# Meeting a Greasy Strand: A Binder for a Phage Baseplate Plug Domain

The target is a protein from *Entomobacter blattae*, annotated as containing the gp18 plug domain of the cyanophage Pam3 baseplate; the sequence used here may be one domain of it.

Target sequence: MTSLVINLSVLSHQSVQVSLGGQNVRLVIDTKQGAGTFMDIYKDGGPVILGMQCRNRTPLVQLAYLGFVGDLAFYDMQGAEDPDYTGFGHRFILVWDSEALLQ

The site considered here is mostly hydrophobic. Target strands supply Ala35, Phe38, Pro47, Val48, Ile49 and Leu50, and nearby loops add Met52, Val61, Leu63, Tyr65 and Leu66. Charge is sparse, with Lys32 and Asp40 standing out among these neighbours. A binder must therefore cover a greasy surface, satisfy the few polar groups, and deal with the exposed backbone of the strands.

The starting binder is a 68-residue miniprotein with three strands and two helices.

Starting binder: SVKIVRIVAKKPNLDLLEVREELDKHGIFYYGIRLLRQPGNPVEVTLQYDEFIKNKELFKDWEIIKVQ

Folding the sequences together gives this model.
């Protein structure tokens, strides 16, 4: 089991490339005013999820793409709010868990 | 209050990027497009129920799998 914190900048739009369990993952994270934080996830150049609303403690990939190893979720370390870019890196932490499985 | 639904295409092996393009072309607001971990690579869209109903002809070959 491996958990990895993915470093995010305090930016309303960003793209992050990271290796997760041998997967080349690109995350596109975007704020839609009045609607919250949204994410695209690409694995090895192919889309896994597009425009997914990020919610507190909620796995993003879930029952998504066959073969995506693990899952990602934001965690509010100070409360129970959905992630907002002004709190990336200190309040709203993005975590990959290698053994996140469907339940 | 906003009623949210998860809908799944009946047609297998849809391309996620093509689904996104079609939704964007019609100005449809959605909360996510994803592949499900099932045979046939089913595509799920999460959106407001009102958007689903407003565009029911476009979604005629999709079915609701969850209401939130």
């Amino acid at each position: 089991m491996t958990s990895l914190v993915i470093n995010l900048s305090v930016l309303s739009h960003q793209s992050v490339q990271v290796s997760l369990g041998g997967q080349n993952v690109r995350l596109v994270i975007d704020t839609k005013q009045g609607a919250g934080t949204f994410m695209d996830i690409y694995k090895d150049g192919g889309p896994v999820i597009l425009g997914m609303q990020c919610r507190n403690r909620t796995p993003l990939v879930q029952l998504a793409y066959l073969g995506f190893v693990g899952d990602l979720a934001f965690y509010d370390m100070q409360g129970a709010e959905d992630p907002d870019y002004t709190g990336f890196g200190h309040r709203f932490i993005l975590v990959w868990d290698s053994e996140a499985l469907l339940q | 209050s906003v009623k949210i639904v998860r809908i799944v295409a009946k047609k297998p092996n849809l391309d996620l990027l093509e689904v996104r393009e079609e939704l964007d072309k019609h100005g449809i607001f959605y909360y996510g497009i994803r592949l499900l971990r099932q045979p046939g690579n089913p595509v799920e869209v999460t959106l407001q129920y009102d958007e689903f109903i407003k565009n029911k002809e476009l979604f005629k070959d999709w079915e609701i799998i969850k209401v939130q």

Structures and outcomes alike are computed, not measured: each edit was judged by comparing the interface scores that a structure prediction model gave before and after it. The starting binder had no reliable predicted pose, so its contacts cannot be described. In each trial, edits were made to the best design so far, called the parent.

## 1. p.Arg34Phe

Arg34 lies in the binder's second strand. With no dependable pose for the parent, its partners on the target were unknown. The edit exchanged a long, positively charged side chain for an aromatic, uncharged one.

The variant scored below the parent, which was kept. It too lacked a trustworthy pose, so no contact explains the drop; loss of the positive charge is one possible reason.

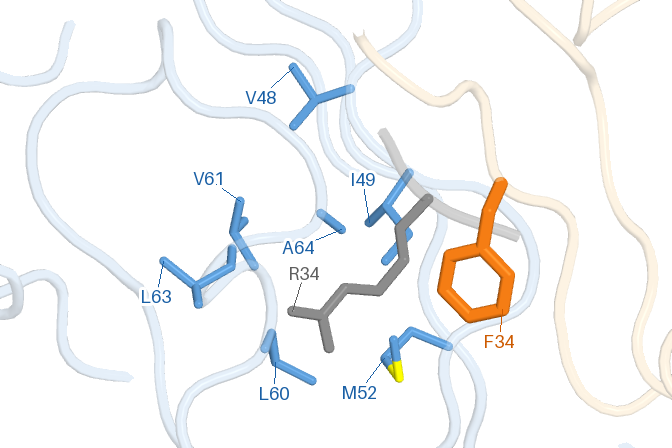
Close-up of p.Arg34Phe, with the old side chain in gray, the new one in orange and target residues, including Val48, Ile49, Met52 and Val61, in blue. Throughout, dashed lines are the polar contacts of just the one model drawn; the text follows the consensus of the predictions, so the two can differ.

## 2. p.Tyr31Glu

Tyr31 is also in the binder's second strand, and its contacts in the parent were equally uncertain. The edit replaced a large aromatic ring with a shorter, negatively charged side chain.

Again the score fell below the parent's, and the parent stayed in place. The new pose was no clearer. Losing the ring while adding a charge may have suited a mostly hydrophobic site poorly.

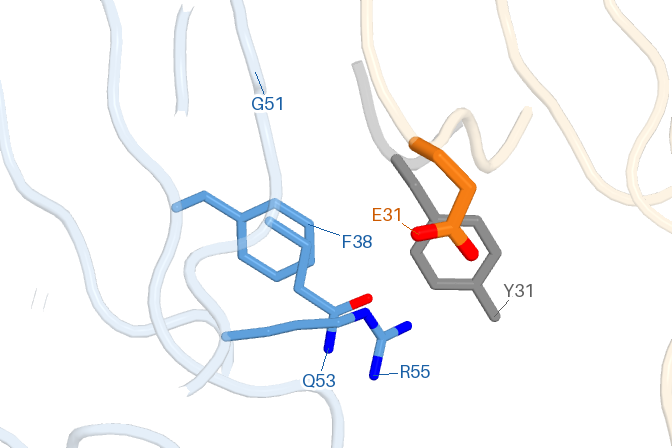
Close-up of p.Tyr31Glu, with target residues Phe38, Gly51, Gln53 and Arg55.

## 3. p.Leu36Pro

Leu36 sits in the loop that follows the second strand. What it touched could not be said. Proline is smaller than leucine, and its ring restricts the backbone.

This variant ranked below the parent and was not carried forward. Its pose was uncertain as well, so the contacts offer no explanation, though proline's rigidity may have disturbed the loop.

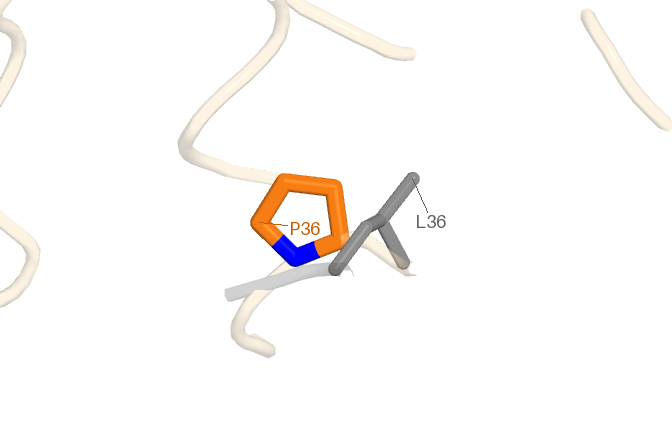
Close-up of p.Leu36Pro, with the old binder laid onto the new pose; no target residue is close enough to be drawn.

## 4. p.Arg34Leu

This trial returned to Arg34 in the binder's second strand, whose partners were still unresolved. Leucine is hydrophobic, like phenylalanine, but smaller and not aromatic.

The parent scored higher and was retained. With no reliable pose for the variant either, any reason is tentative, but leucine, like phenylalanine, removes arginine's charge.

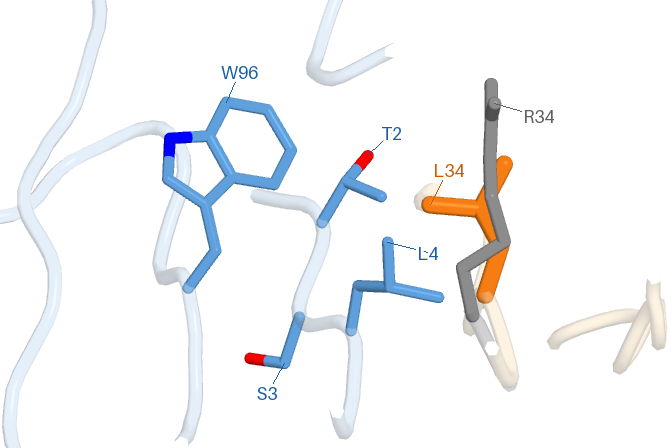
Close-up of p.Arg34Leu, with the old binder laid onto the new pose and target residues Thr2, Ser3, Leu4 and Trp96.

## 5. p.Leu16Trp and p.Leu36Val

Two edits were made together. Leu16, in the binder's first helix, became the much bulkier tryptophan, while Leu36, in the loop after the second strand, became the slightly smaller valine. Neither old residue had a contact that could be stated with confidence.

The pair came out below the parent, so neither edit was kept. The new pose remained unsettled, and because the edits were tested together, the loss cannot be assigned to either.

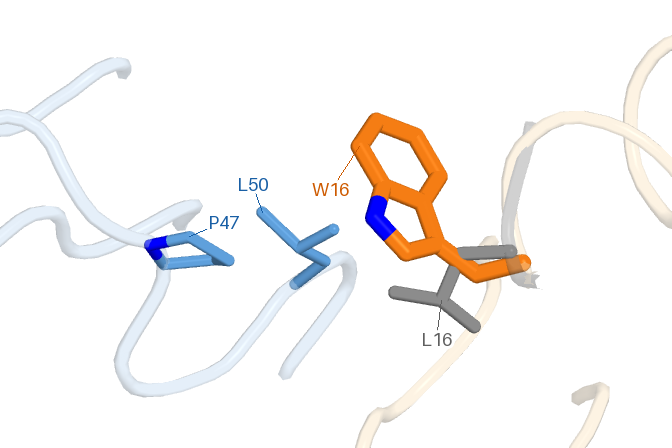
Close-up of p.Leu16Trp, with the old binder laid onto the new pose and target residues Pro47 and Leu50.

## 6. p.Arg20Lys

Arg20 is in the binder's first helix; its role in the parent was not yet visible. Lysine keeps the positive charge but replaces arginine's broad, flat charged group with a compact one.

Even this conservative edit scored below the parent, which remained unchanged. No dependable contacts were available afterwards. The result hints that positive charge alone does not replace what arginine offers.

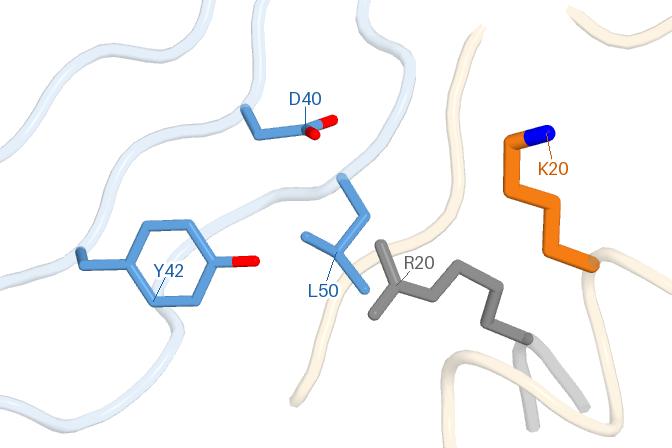
Close-up of p.Arg20Lys, with target residues Asp40, Tyr42 and Leu50.

## 7. p.Asn13Gly and p.Gln48Ala

Asn13 lies in the loop before the binder's first helix, and Gln48 in its third strand. Both are polar, and neither had a known contact in the parent. The edits removed one side chain entirely and cut the other to a methyl group.

The double variant scored above the parent and became the new parent. Its pose was now clear enough to read, yet neither Gly13 nor Ala48 held a steady contact with the target. The gain is therefore not explained by direct contact, and the two edits cannot be separated.

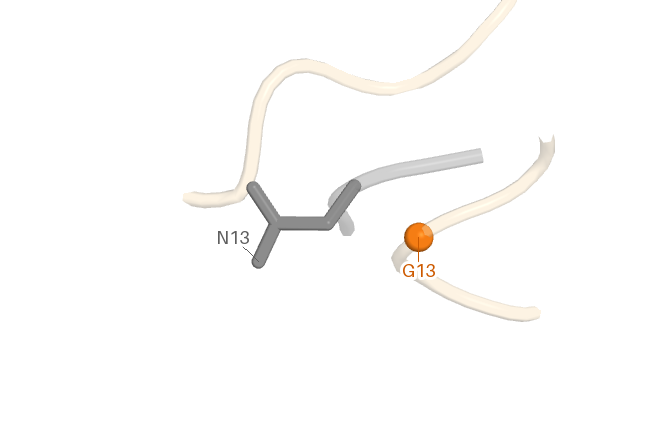
Close-up of p.Asn13Gly; no target residue is close enough to be drawn.

## 8. p.Leu17Ile and p.Arg34Asp

In the parent, Leu17 of the binder's first helix packed against target Pro47 and Leu50, and Arg34 of the second strand lay against target Met52. The edits changed the shape of the first side chain and reversed the charge of the second.

The pair scored far below the parent and was dropped. The reliable pose disappeared, leaving no new contacts to compare. Aspartate is both shorter than arginine and oppositely charged, which may have contributed, but the share due to isoleucine is unknown.

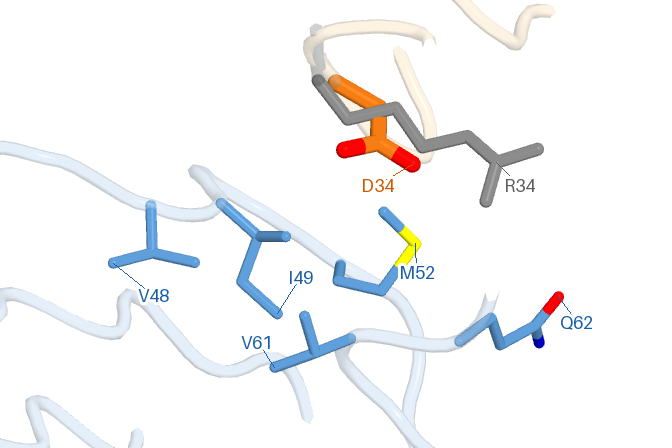
Close-up of p.Arg34Asp, with the variant laid onto the earlier design's pose and target residues Val48, Ile49, Met52, Val61 and Gln62.

## 9. p.Arg20Glu and p.Arg34Gln

Arg20 of the binder made a salt bridge with target Asp40, hydrogen-bonded to target Tyr42 and packed on target Leu50. Arg34 rested on target Met52. One edit reversed the charge at position 20; the other kept a polar side chain at position 34 but made it neutral and shorter.

The combination fell far below the parent, which was retained, and its pose could not be trusted. Glutamate would be expected to repel Asp40 where arginine attracted it. That is a likely factor, though the accompanying edit prevents a clean assignment.

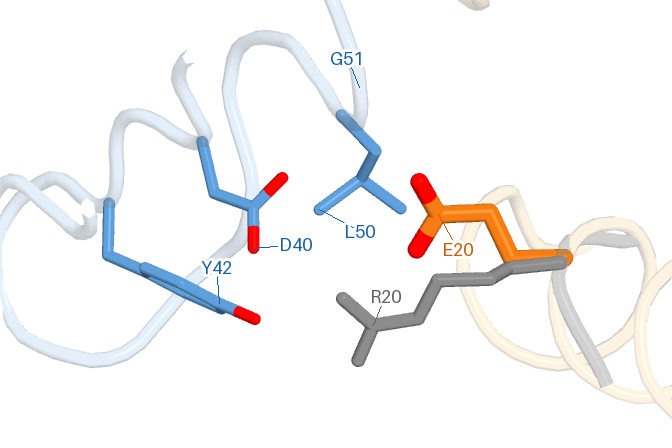
Close-up of p.Arg20Glu, with the variant laid onto the earlier design's pose and target residues Asp40, Tyr42, Leu50 and Gly51.

## 10. p.Ile7Val and p.Leu58Val

Ile7 is in the binder's first strand and Leu58 in its second helix. Neither had a steady contact with the target. Both edits trimmed a hydrophobic side chain.

The variant scored below the parent and went no further. Its pose was no longer dependable. Since neither old residue worked at the interface, the contacts do not account for the loss; weaker packing inside the binder is a possibility, not a finding.

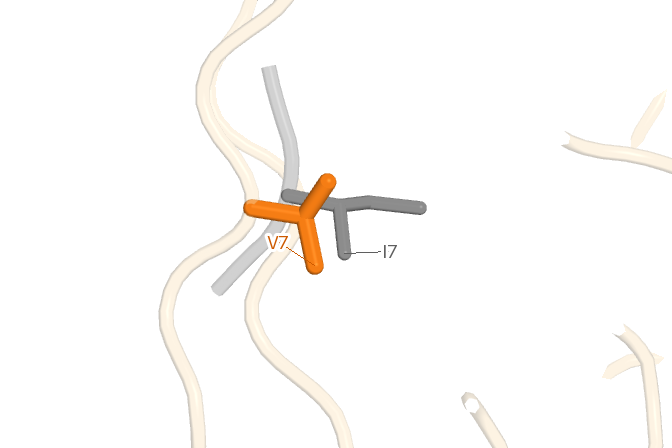
Close-up of p.Ile7Val; no target residue is close enough to be drawn.

## 11. p.Phe29Tyr and p.Arg37Leu

Phe29, in the loop before the binder's second strand, packed on target Lys32, Ala35 and Phe38. Arg37, in the loop after that strand, made only marginal contact with target Leu63, Ala64 and Leu102. The edits added a hydroxyl to the ring at position 29 and removed the charge at position 37.

Together they scored far below the parent, so both were set aside. No reliable pose survived. The added hydroxyl may fit poorly where phenylalanine met a largely hydrophobic patch, but the loss could equally involve Arg37.

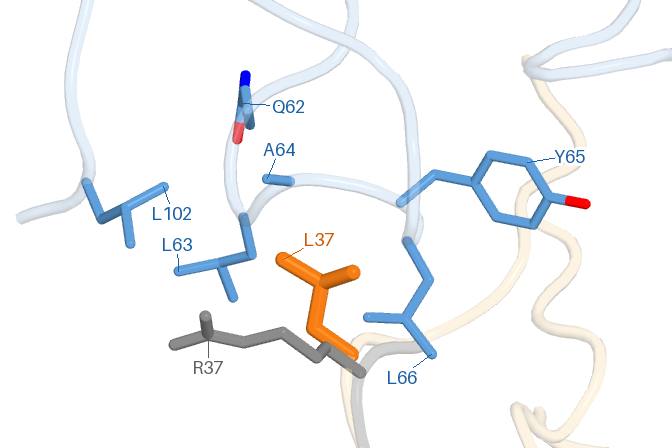
Close-up of p.Arg37Leu, with the variant laid onto the earlier design's pose and target residues including Leu63, Ala64, Tyr65 and Leu102.

## 12. p.Arg20Trp

This edit tested Arg20 by itself. In the parent the residue still paired with target Asp40, hydrogen-bonded to target Tyr42 and packed on target Leu50. Tryptophan offers a large aromatic surface but no positive charge.

The score dropped far below the parent's, and the arginine stayed. The variant had no pose worth interpreting. A plausible reason is that added hydrophobic surface could not make up for the lost salt bridge with Asp40.

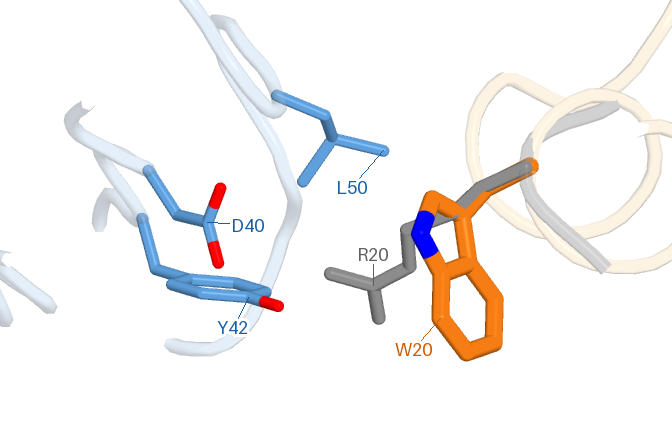
Close-up of p.Arg20Trp, with the variant laid onto the earlier design's pose and target residues Asp40, Tyr42 and Leu50.

## 13. p.Leu35Arg

Leu35, in the binder's second strand, had no steady contact with the target. The edit put a long, positively charged side chain in place of a shorter hydrophobic one.

The variant scored far above the parent and took its place. Arg35 now packed on target Leu66. Arginine's greater length probably helped it reach that residue, with the hydrocarbon part of the side chain suited to a greasy neighbour.

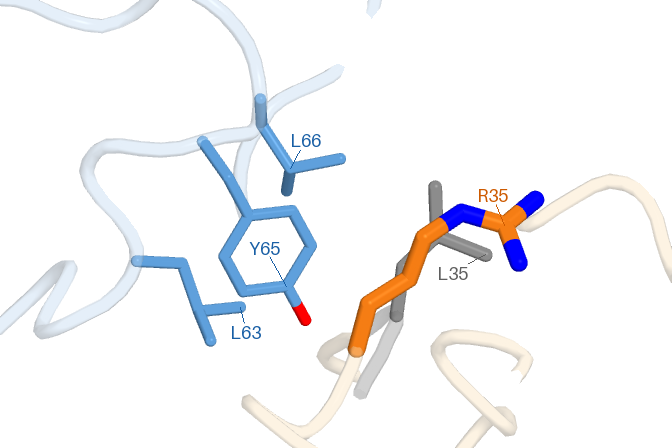
Close-up of p.Leu35Arg, with target residues Leu63, Tyr65 and Leu66.

## 14. p.Ile33Val

Ile33, in the binder's second strand, met target Leu50 in two ways: a hydrogen bond between the two backbones and packing by its side chain. Valine is the same kind of residue, one carbon smaller.

That small cut left the variant far below the parent, and it was discarded. The backbone hydrogen bond to Leu50 remained, but the side-chain packing was gone, as was the contact of the binder's Tyr30 with target Gly51. The reduced hydrophobic surface is a likely part of the cause.

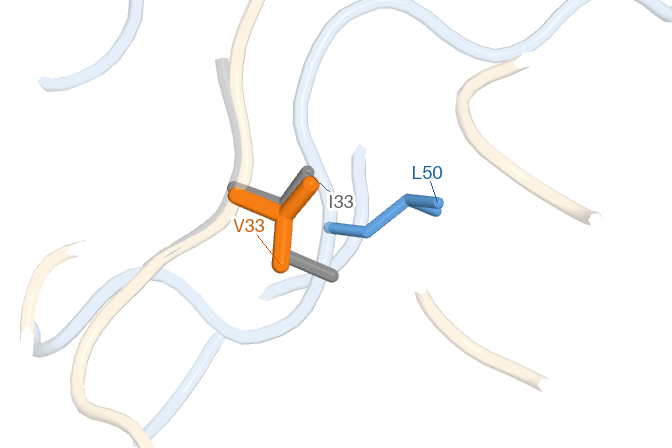
Close-up of p.Ile33Val, with target residue Leu50.

## 15. p.Leu36Ala

Leu36, in the loop after the binder's second strand, made only a fleeting contact with target Leu63. Alanine removes most of the side chain.

The variant scored far above the parent and replaced it. Ala36 had no steady contact with the target, and the binder's Tyr30 no longer packed on target Gly51. The listed contacts thus shrank while the score rose, so they do not explain the gain.

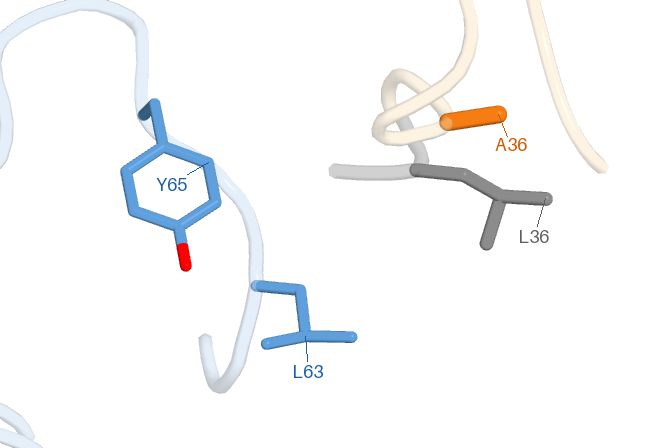
Close-up of p.Leu36Ala, with target residues Leu63 and Tyr65.

## 16. p.Leu17Lys

Leu17, in the binder's first helix, packed on target Pro47 and Leu50. Lysine keeps a long hydrocarbon chain but ends it with a positive charge.

The score was essentially level with the parent's, and the parent was kept. Lys17 still packed on Pro47 but no longer on Leu50. Elsewhere, the binder's Arg20 lost its hydrogen bond to target Tyr42, and its Arg37 lost its packing on target Leu63. Lysine's hydrocarbon portion may explain why the Pro47 contact survived; why the overall score held steady is unclear.

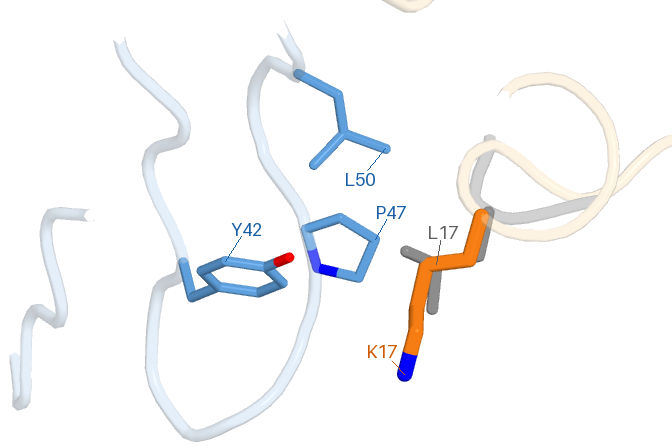
Close-up of p.Leu17Lys, with target residues Tyr42, Pro47 and Leu50.

## The best design

The best design was the parent used in trial 16. It carries p.Asn13Gly, p.Gln48Ala, p.Leu35Arg and p.Leu36Ala, and it scored far above the starting binder, with a confident predicted interface. Whether it binds in reality is unknown.

Final binder: SVKIVRIVAKKPGLDLLEVREELDKHGIFYYGIRRARQPGNPVEVTLAYDEFIKNKELFKDWEIIKVQ

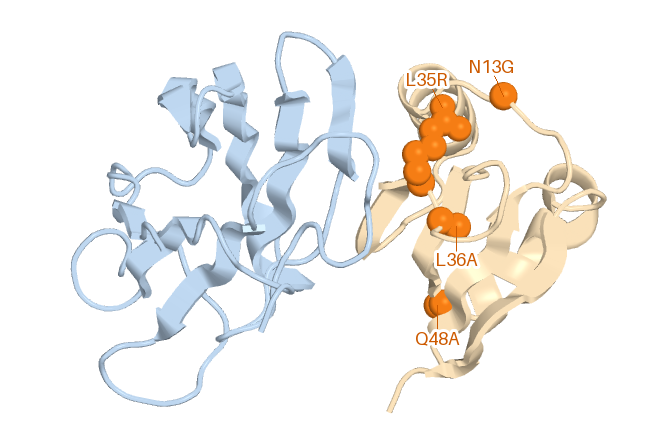
The whole final complex, with the target in pale blue, the binder in pale orange and the side chains that differ from the start shown as orange spheres.

## What this target wants from a binder

The predictions favor a binder whose second strand runs along the target's backbone. In the final model, binder residues Tyr31, Gly32 and Ile33 form backbone hydrogen bonds with target Gln53, Gly51 and Leu50. Their side chains matter too. Ile33 packs on Leu50, and trimming it to valine was costly; Tyr31 packs on Phe38 and Gln53, and glutamate there scored lower.

Arginine is favored at binder position 20, where it meets Asp40, Tyr42 and Leu50. Lysine and tryptophan each scored lower alone, and glutamate did so alongside a second edit. Arginine is also favored at position 34, where it packs on Met52 and its side chain hydrogen-bonds to the backbone of Val61. Phenylalanine and leucine fell short there; aspartate and glutamine did too, but only in paired trials.

Hydrophobic side chains suit the patch around Pro47 and Leu50, covered by binder Leu16 and Leu17, although lysine at position 17 was tolerated. Phe29 covers Lys32, Ala35 and Phe38; its replacement by tyrosine was tested only together with the loss of Arg37, so the need for phenylalanine remains unproven. At position 35, arginine reaching Leu66 was strongly favored over leucine.

Not every gain came from touching the target. Alanine at position 36 was favored over leucine without adding a contact, and the paired changes at positions 13 and 48 helped for reasons the contacts do not show. The predictions advise against removing the charge that faces Asp40, shaving the side chain that covers Leu50, or assuming that a residue far from the interface can be changed freely.